# Antibody edits against an HMA domain-containing protein

The target was an HMA domain-containing protein from Pseudomonadota: MKTRTFIAALSLGALSIGQTWAAQTIKMQVDGLVCAFCGSAIEKKLRSNAATDDVLVSLEHKIVALSLKDGQDLADDLLRKQITDAGYLVKSIERVPDTLDSLRAGLKAR

Starting antibody Fv, numbered sequentially along each chain: VH: EVQLVESGGGLVQPGGSLRLSCAASGFTITRSYLSWVRQAPGKGLEWVANIAPVTGTTYYLDSLKGRFTISRDNAKNSLYLQMNSLRAEDTAVYYCARKPIVGGDDSAPWGQGTLVTVSS VL: DIQMTQSPSSLSASVGDRVTITCRASQGIDNDLAWYQQKPGKAPKLLLYAADKLLSGVPSRFSGSGSGTDFTLTISSLQPEDFATYYCQQEDPPSGTFGQGTKVEIK

Folding the sequences together gives this model.
């Protein structure tokens, strides 16, 4: 009677969890958005970045958001400078899982 | 009552300097988008300068950069236009104006204007 | 600076007429356009901003349209108090230039 030993060989592969999450959305609270044309200056500055995919400005909620192209990012200090140069003040910056379309829809429902 | 009142206009020789003032009442200038606009006698409106709320970032008509400076004094709730190296073509009525406030006071007040005459 | 070209330079119309004034920007300015009315000896008065947004207290016979480079102010039924000079202003920073004006005369 022969006893067979089972040897499980585990190959050590680099487990890259292959989810690149959807392109990051950067959401900013911005002070000084009191004019109807305020958003255009900010949008132009933000769209001048190669990494920017799209931009959302809500004058009503004082929110500026942008989506990033795949695999790209923008430094917080750059974003603060661009918005300050347009004449406004960044109160906060956060990366959020929302898409711009989701944010846009949520702001309209408010 | 929201109000803007210009002062400081007058007769000045070419090459001279003048400072215009705009006293604001009924609103806070540091939270407002403010402008100087001029109008030469019998001519159209010409934008001079803007100052943005909060940061106070300034913008100028390209031909006036280096000669004209827009500024504000928060304690006096007042807007200023410093005009240097004045020329005959700077002769105009100078207005200060505020843009409507989105989500707030949507009025767009203008002052009555102050006349600057540049002549020898 | 962005050049703003108004058309026509002047016009004459009768009370009740529909009046149309155009403004063209030398480059795209999205909807960052304002319309002003000015009567002789008075400061300008804002009528519309953001191309089509009517300021409170402005009569509904005034309307605006357009985006990009081509903009229109319309007075649907001209009234005696509407004779004035009308200006467009582009509000796209770092610039804020005006058109040359359109004088509306009532016959």
């Amino acid at each position: 009677m022969k006893t067979r030993t089972f040897i499980a060989a585990l190959s050590l592969g680099a487990l890259s969890i292959g989810q690149t999450w959807a392109a990051q959305t950067i959401k900013m609270q911005v002070d000084g958005l009191v004019c109807a044309f305020c958003g255009s200056a900010i949008e132009k500055k933000l769209r001048s970045n190669a990494a920017t995919d799209d931009v959302l400005v809500s004058l009503e909620h004082k929110i500026v958001a942008l989506s990033l192209k795949d695999g790209q990012d923008l430094a917080d200090d750059l974003l603060r400078k661009q918005i300050t140069d347009a004449g406004y003040l960044v109160k906060s910056i956060e990366r959020v899982p929302d898409t711009l379309d989701s944010l846009r829809a949520g702001l309209k429902a408010r | 009552e929201v109000q803007l009142v210009e002062s400081g206009g007058g007769l000045v020789q070419p090459g001279g300097s003048l400072r215009l003032s705009c006293a604001a009442s009924g609103f806070t200038i540091t939270r407002s988008y403010l402008s100087w606009v001029r109008q030469a006698p019998g001519k159209g409106l010409e934008w001079v300068a803007n100052i943005a709320p909060v940061t106070g970032t300034t913008y100028y008509l390209d031909s006036l950069k280096g000669r004209f400076t827009i500024s504000r004094d928060n304690a006096k709730n007042s807007l200023y236009l410093q005009m240097n190296s004045l020329r005959a073509e700077d002769t105009a009525v100078y207005y200060c104006a505020r843009k409507p406030i989105v989500g707030g006071d949507d009025s767009a007040p203008w002052g009555q204007g102050t006349l600057v005459t540049v002549s020898s | 600076d962005i050049q703003m070209t108004q058309s026509p330079s002047s016009l004459s119309a009768s009370v009740g007429d529909r009046v149309t004034i155009t403004c063209r920007a030398s480059q795209g300015i999205d909807n960052d356009l304002a319309w002003y009315q000015q009567k002789p000896g008075k400061a300008p008065k804002l009528l519309l901003y953001a191309a089509d947004k009517l300021l409170s207290g402005v009569p509904s016979r005034f309307s605006g349209s357009g985006s990009g480079t081509d903009f229109t102010l319309t007075i649907s039924s001209l009234q005696p108090e509407d004779f004035a000079t009308y200006y467009c202003q582009q509000e796209d920073p770092p610039s804020g230039t005006f058109g040359q004006g359109t004088k509306v005369e009532i016959k």

All structures and binding effects were computed predictions, not measurements.

## Heavy Ile101→Arg

Heavy Ile101→Arg was predicted to impair binding relative to the start. This CDR-H3 isoleucine had only grazed target Val34, and arginine added little. Meanwhile, target Phe37 gained light Tyr49 as a partner but lost heavy Tyr33, light Asp32 and light Pro93, probably a poor exchange.

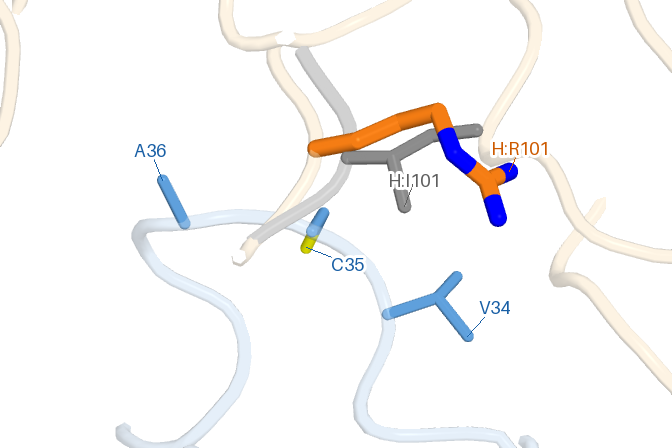
Heavy Ile101→Arg near target Val34, Cys35 and Ala36, with the old side chain gray, the new orange and the target blue. The close-ups each come from a single predicted structure, whose polar contacts are dashed; the description keeps to bonds found in a majority of the models.

## Heavy Tyr33→Trp

Heavy Tyr33→Trp was predicted to be severely damaging. The CDR-H1 tyrosine had rested against target Cys35 and Phe37. Tryptophan gave no reliable complex, perhaps because its larger ring did not fit.

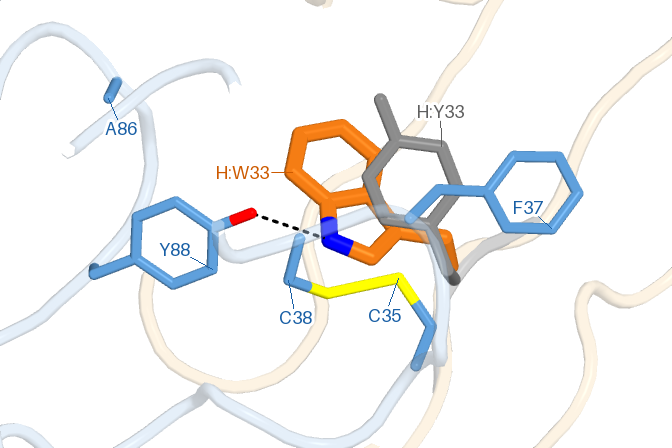
Heavy Tyr33→Trp near target Cys35, Phe37 and Tyr88.

## Heavy Thr57→Arg and Ile101→Leu, light Asp30→Gly

This triple mutant was expected to be a weaker binder. Heavy Arg57 hydrogen-bonded to the target Asp85 backbone and heavy Leu101 met target Val34, while light Gly30 gave up faint contacts with target Ser40 and Lys44. Heavy Tyr33 lost target Cys35 and Phe37, a plausible cost that could not be assigned to one edit.

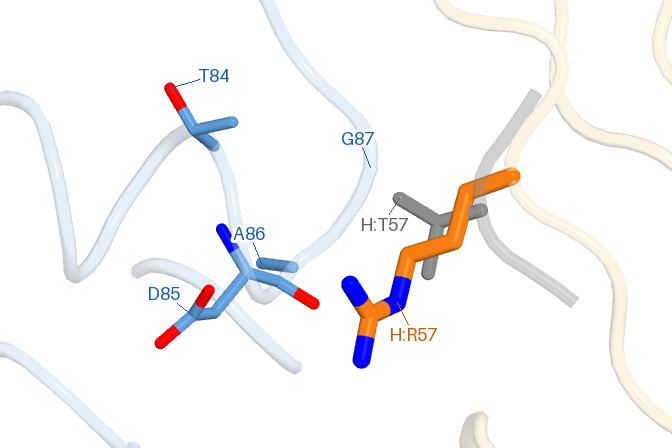
Heavy Thr57→Arg near target Thr84 through Gly87.

## Heavy Ile101→Phe, light Tyr49→Arg and Asp92→Leu

Together, these edits were predicted to impair binding greatly. They replaced the light Tyr49 ring against target Ala36 and removed the light Asp92 charge paired with target Lys44. No dependable structure emerged to show what mattered most.

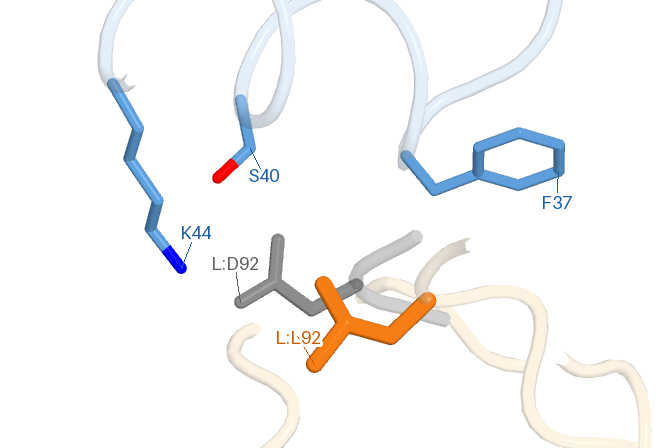
Light Asp92→Leu near target Phe37, Ser40 and Lys44.

## Heavy Tyr33→Gly

With heavy Tyr33→Gly, the antibody was expected to be a much weaker binder. It could not be placed reliably, and glycine left no side chain to cover target Cys35 and Phe37. Alongside the tryptophan result, this suggested a narrow size preference.

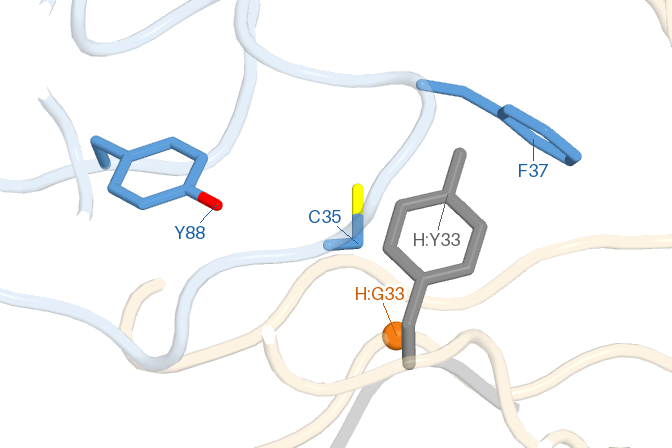
Heavy Tyr33→Gly near target Cys35, Phe37 and Tyr88.

## Heavy Arg31→Leu and Ile101→Pro, light Asp32→Tyr

This combination was predicted to be highly damaging. Heavy Arg31 had formed a salt bridge with target Asp31, while light Asp32 had touched target Phe37 and hydrogen-bonded to Ser40. Losing those polar pairings or stiffening CDR-H3 might have been responsible, but the model was too uncertain to tell.

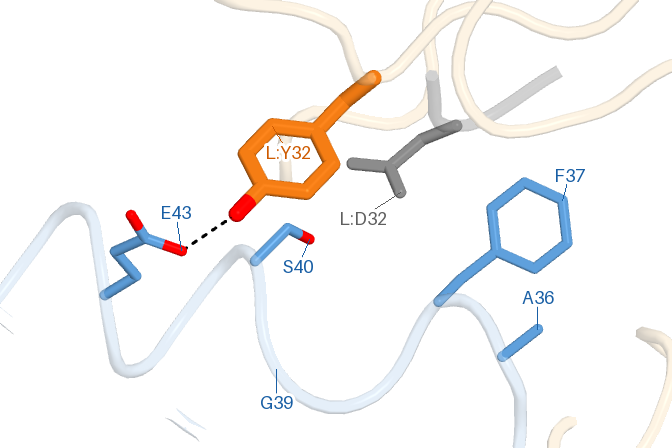
Light Asp32→Tyr near target Phe37 and Ser40.

## Heavy Thr57→Lys

Heavy Thr57→Lys was predicted to improve binding, and the mutant became the running best. The CDR-H2 threonine had contacted only target Gly87. Lysine kept that contact, lay against target Asp85 and hydrogen-bonded to its backbone. Its length probably brought the amine within reach of an exposed carbonyl.

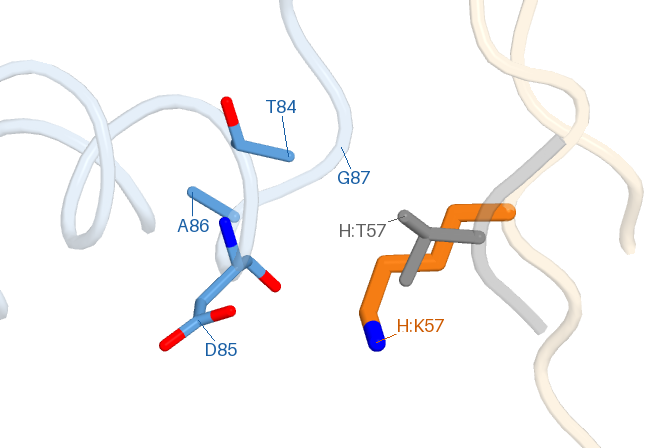
Heavy Thr57→Lys near target Thr84 through Gly87.

## Heavy Ile101→Leu

Added to the running best, heavy Ile101→Leu was predicted to be damaging. Like isoleucine, leucine only skimmed the target around Val34. Target Phe37 traded heavy Tyr33 and light Asp32 for heavy Pro100 and light Tyr49, suggesting that even a conservative edit here could shift the interface.

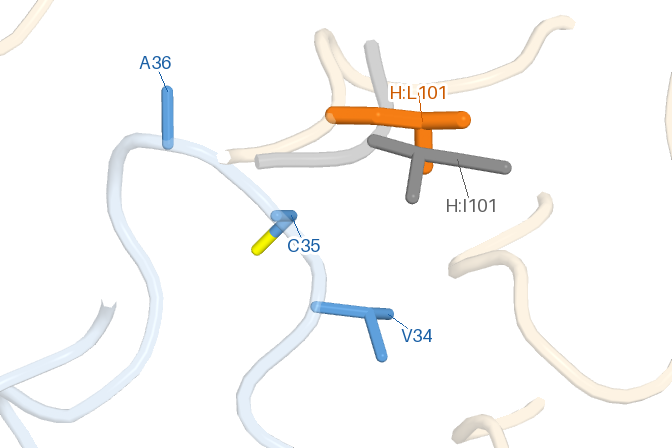
Heavy Ile101→Leu near target Val34, Cys35 and Ala36.

## Heavy Tyr33→Phe, Ala52→Phe and Ile101→Ser

These edits were jointly predicted to be advantageous, and all were carried forward. Heavy Ala52 had scarcely reached target Gly87, whereas Phe52 covered Gly87 and Tyr88. Heavy Phe33 kept target Phe37 but released Cys35, and heavy Ser101 stayed peripheral. Light Asp30 gained a salt bridge with target Lys44, while heavy Tyr59 lost its hydrogen bond to target Ala86. Better aromatic packing was a plausible explanation, though this mutant isolated no edit.

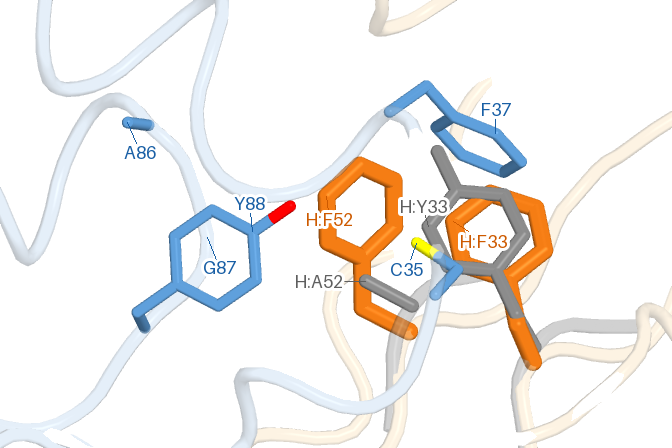
Heavy Tyr33→Phe and Ala52→Phe near target Phe37, Gly87 and Tyr88.

## Heavy Phe52→Leu

Heavy Phe52→Leu was predicted to impair binding sharply. Leucine retained target Gly87 but lost Tyr88, and neighboring heavy Pro53 came away from target Gly32. New light-chain contacts with target Lys44 did not compensate, so the broad ring seemed to supply more than hydrophobicity.

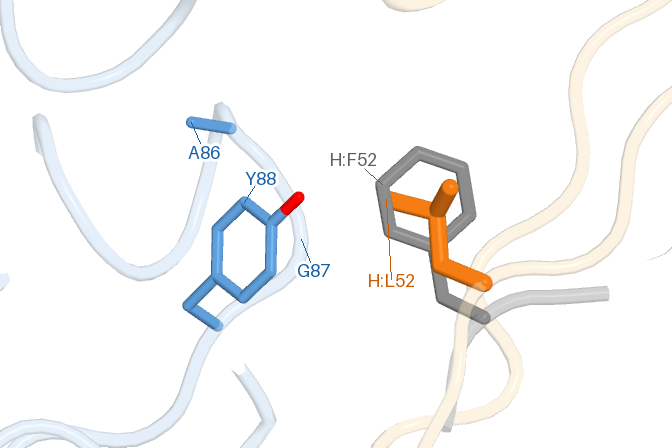
Heavy Phe52→Leu near target Ala86, Gly87 and Tyr88.

## Heavy Phe33→Tyr

The heavy Phe33→Tyr mutant was expected to be a far weaker binder. The ring now met target Cys35 instead of Phe37, which also lost light Asp32. This reversion isolated the value of heavy Phe33: with heavy Phe52 and Ser101 present, the extra hydroxyl was apparently hard to accommodate.

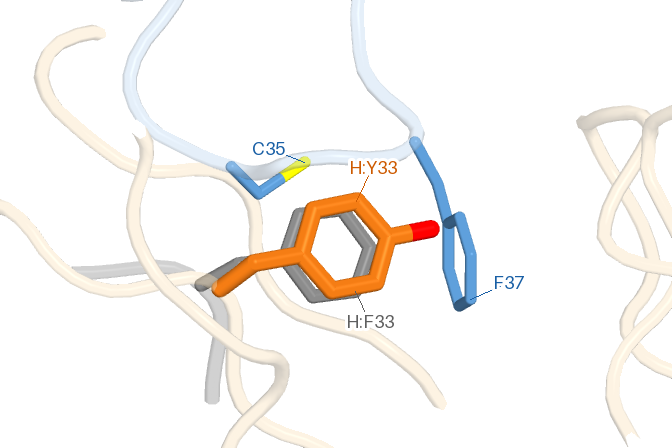
Heavy Phe33→Tyr near target Cys35 and Phe37.

## Light Pro93→Val

Light Pro93→Val was predicted to be tolerated, without clear gain, and was not kept. The CDR-L3 proline had touched target Phe37, whereas valine made no lasting contact, implying that this interaction contributed little.

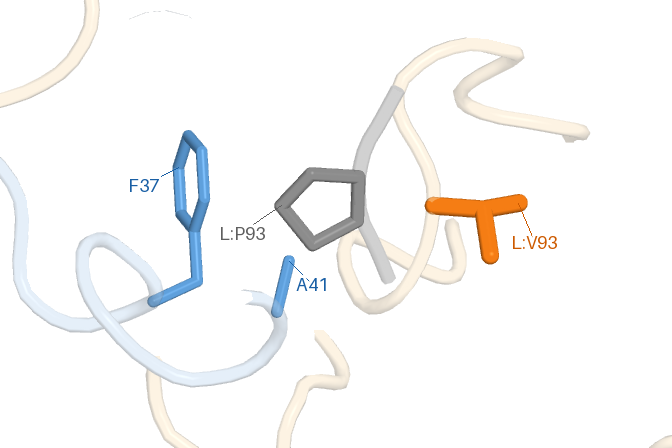
Light Pro93→Val near target Phe37 and Ala41.

## Heavy Val54→Ala and Thr55→Trp, light Pro93→Phe

These three edits were predicted to be very damaging. Heavy Val54 had covered target Asp31, Gly32 and Leu89, heavy Thr55 had hydrogen-bonded to the target Gly87 backbone, and light Pro93 had bordered target Phe37. Lost contacts or added bulk could have been to blame, but no trustworthy complex was obtained.

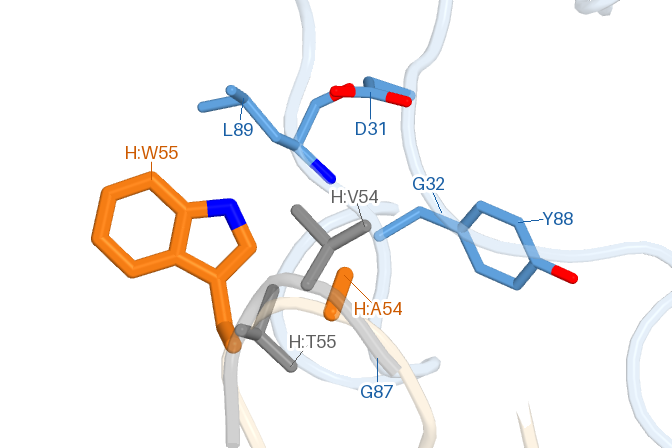
Heavy Thr55→Trp and Val54→Ala near target Asp31, Gly32 and Gly87 through Leu89.

## Heavy Lys57→Ile, Ser101→Thr and Val102→Tyr

This mutant was expected to be a much weaker binder. Heavy Tyr102 preserved the backbone hydrogen bond to target Val34 and contact with Leu59, and reached Glu60, but abandoned valine's packing against Val34, Cys35 and Ala36. Heavy Ile57 touched target Thr84 as well as Gly87, and heavy Thr101 remained marginal. Uncovering the target loop probably hurt, although the edits were not separated.

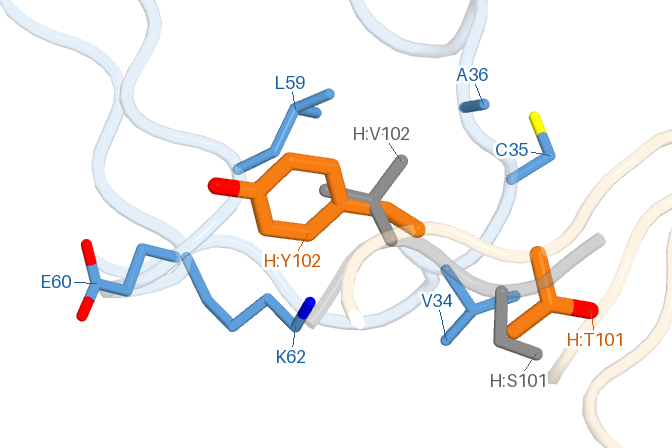
Heavy Val102→Tyr and Ser101→Thr near target Val34 through Ala36, Leu59 and Glu60.

## Light Pro94→Tyr

Light Pro94→Tyr was predicted to improve binding and joined the running best. Proline had made no stable target contact. Tyrosine lay against target Ala41 and Ala86 and hydrogen-bonded to the Ala86 backbone. The small alanines seemed to leave room for its ring, and the gain apparently outweighed losing the salt bridge from light Asp92 to target Lys44.

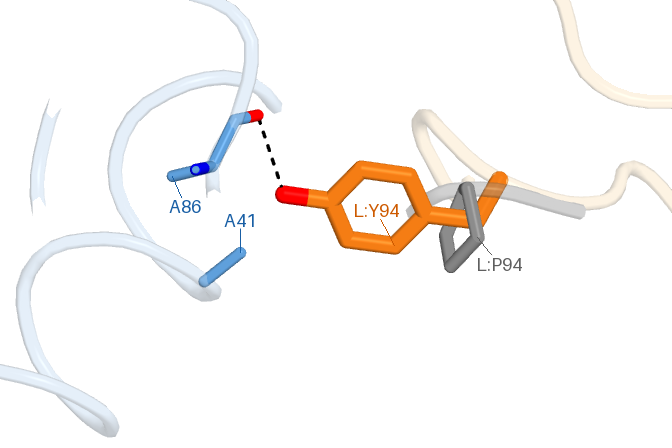
Light Pro94→Tyr near target Ala41 and Ala86.

## Light Asp92→Asn

Light Asp92→Asn was predicted to leave binding about unchanged and was not adopted. Both residues merely brushed target Phe37. With the salt bridge already gone, the charge appeared dispensable.

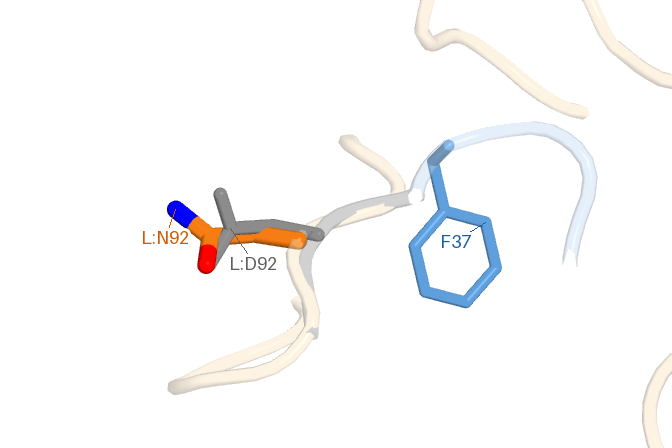
Light Asp92→Asn near target Phe37.

## Heavy Phe52→Tyr and Ser101→Gly, light Tyr49→Arg

In combination, these edits were predicted to impair binding severely. Their own contacts explained little: heavy Tyr52 still covered target Gly87 and Tyr88, light Arg49 still met target Ala36, and heavy Gly101 stayed peripheral. The cost may have been indirect, since heavy Lys57 lost a hydrogen bond to target Thr84, heavy Val102 left target Ala36, and light Asp32 left target Phe37.

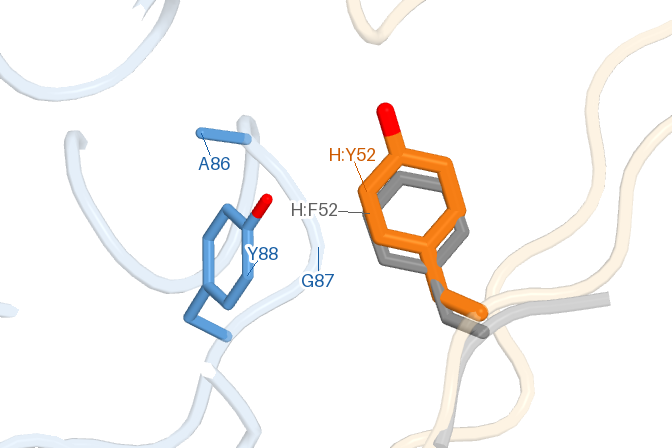
Heavy Phe52→Tyr near target Ala86, Gly87 and Tyr88.

## Light Asp92→Ser

Light Asp92→Ser was predicted to be neutral, leaving the running best in place. Serine, like aspartate, only grazed target Phe37, again suggesting that a small uncharged side chain sufficed.

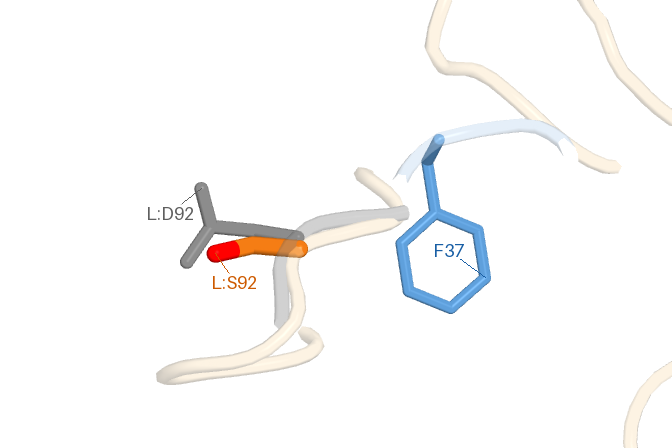
Light Asp92→Ser near target Phe37.

## The resulting design

The best design combined heavy Tyr33→Phe, Ala52→Phe, Thr57→Lys and Ile101→Ser with light Pro94→Tyr. Its interface was modelled with confidence, and it was expected to be a far stronger binder than the start.

Final sequence: VH: EVQLVESGGGLVQPGGSLRLSCAASGFTITRSFLSWVRQAPGKGLEWVANIFPVTGKTYYLDSLKGRFTISRDNAKNSLYLQMNSLRAEDTAVYYCARKPSVGGDDSAPWGQGTLVTVSS VL: DIQMTQSPSSLSASVGDRVTITCRASQGIDNDLAWYQQKPGKAPKLLLYAADKLLSGVPSRFSGSGSGTDFTLTISSLQPEDFATYYCQQEDPYSGTFGQGTKVEIK

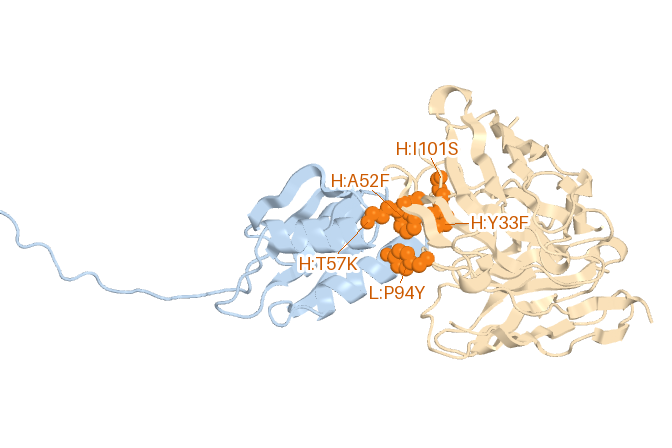
The final complex, with the target pale blue, the binder pale orange and side chains that differ from the start as orange spheres.

## What the predictions favored

The predictions favored surrounding target Phe37 with heavy Phe33 and Lys99 and light Asp32 and Glu91. Along target Thr84 through Tyr88, they favored aromatic rings and hydrogen-bond donors that reached the backbone: phenylalanine at heavy 52, lysine at heavy 57 and tyrosine at light 94. Heavy Arg31 paired with target Asp31, and compact heavy Pro53, Val54, Thr55 and Val102 fitted the target loops, though none was edited alone. Light 92 accepted small polar residues, and light 93 accepted valine.

The predictions disfavored tryptophan or glycine at heavy 33, tyrosine there once heavy Phe52 and Ser101 were present, leucine at heavy 52, and arginine or leucine at heavy 101. Added contacts were not always worth having: a backbone hydrogen bond from heavy Pro100 to target Ala36 was gained only in mutants predicted to bind more weakly, often as light Asp32 lost target Phe37. Keeping that packing while reaching the target backbone around Ala86 was the favored route.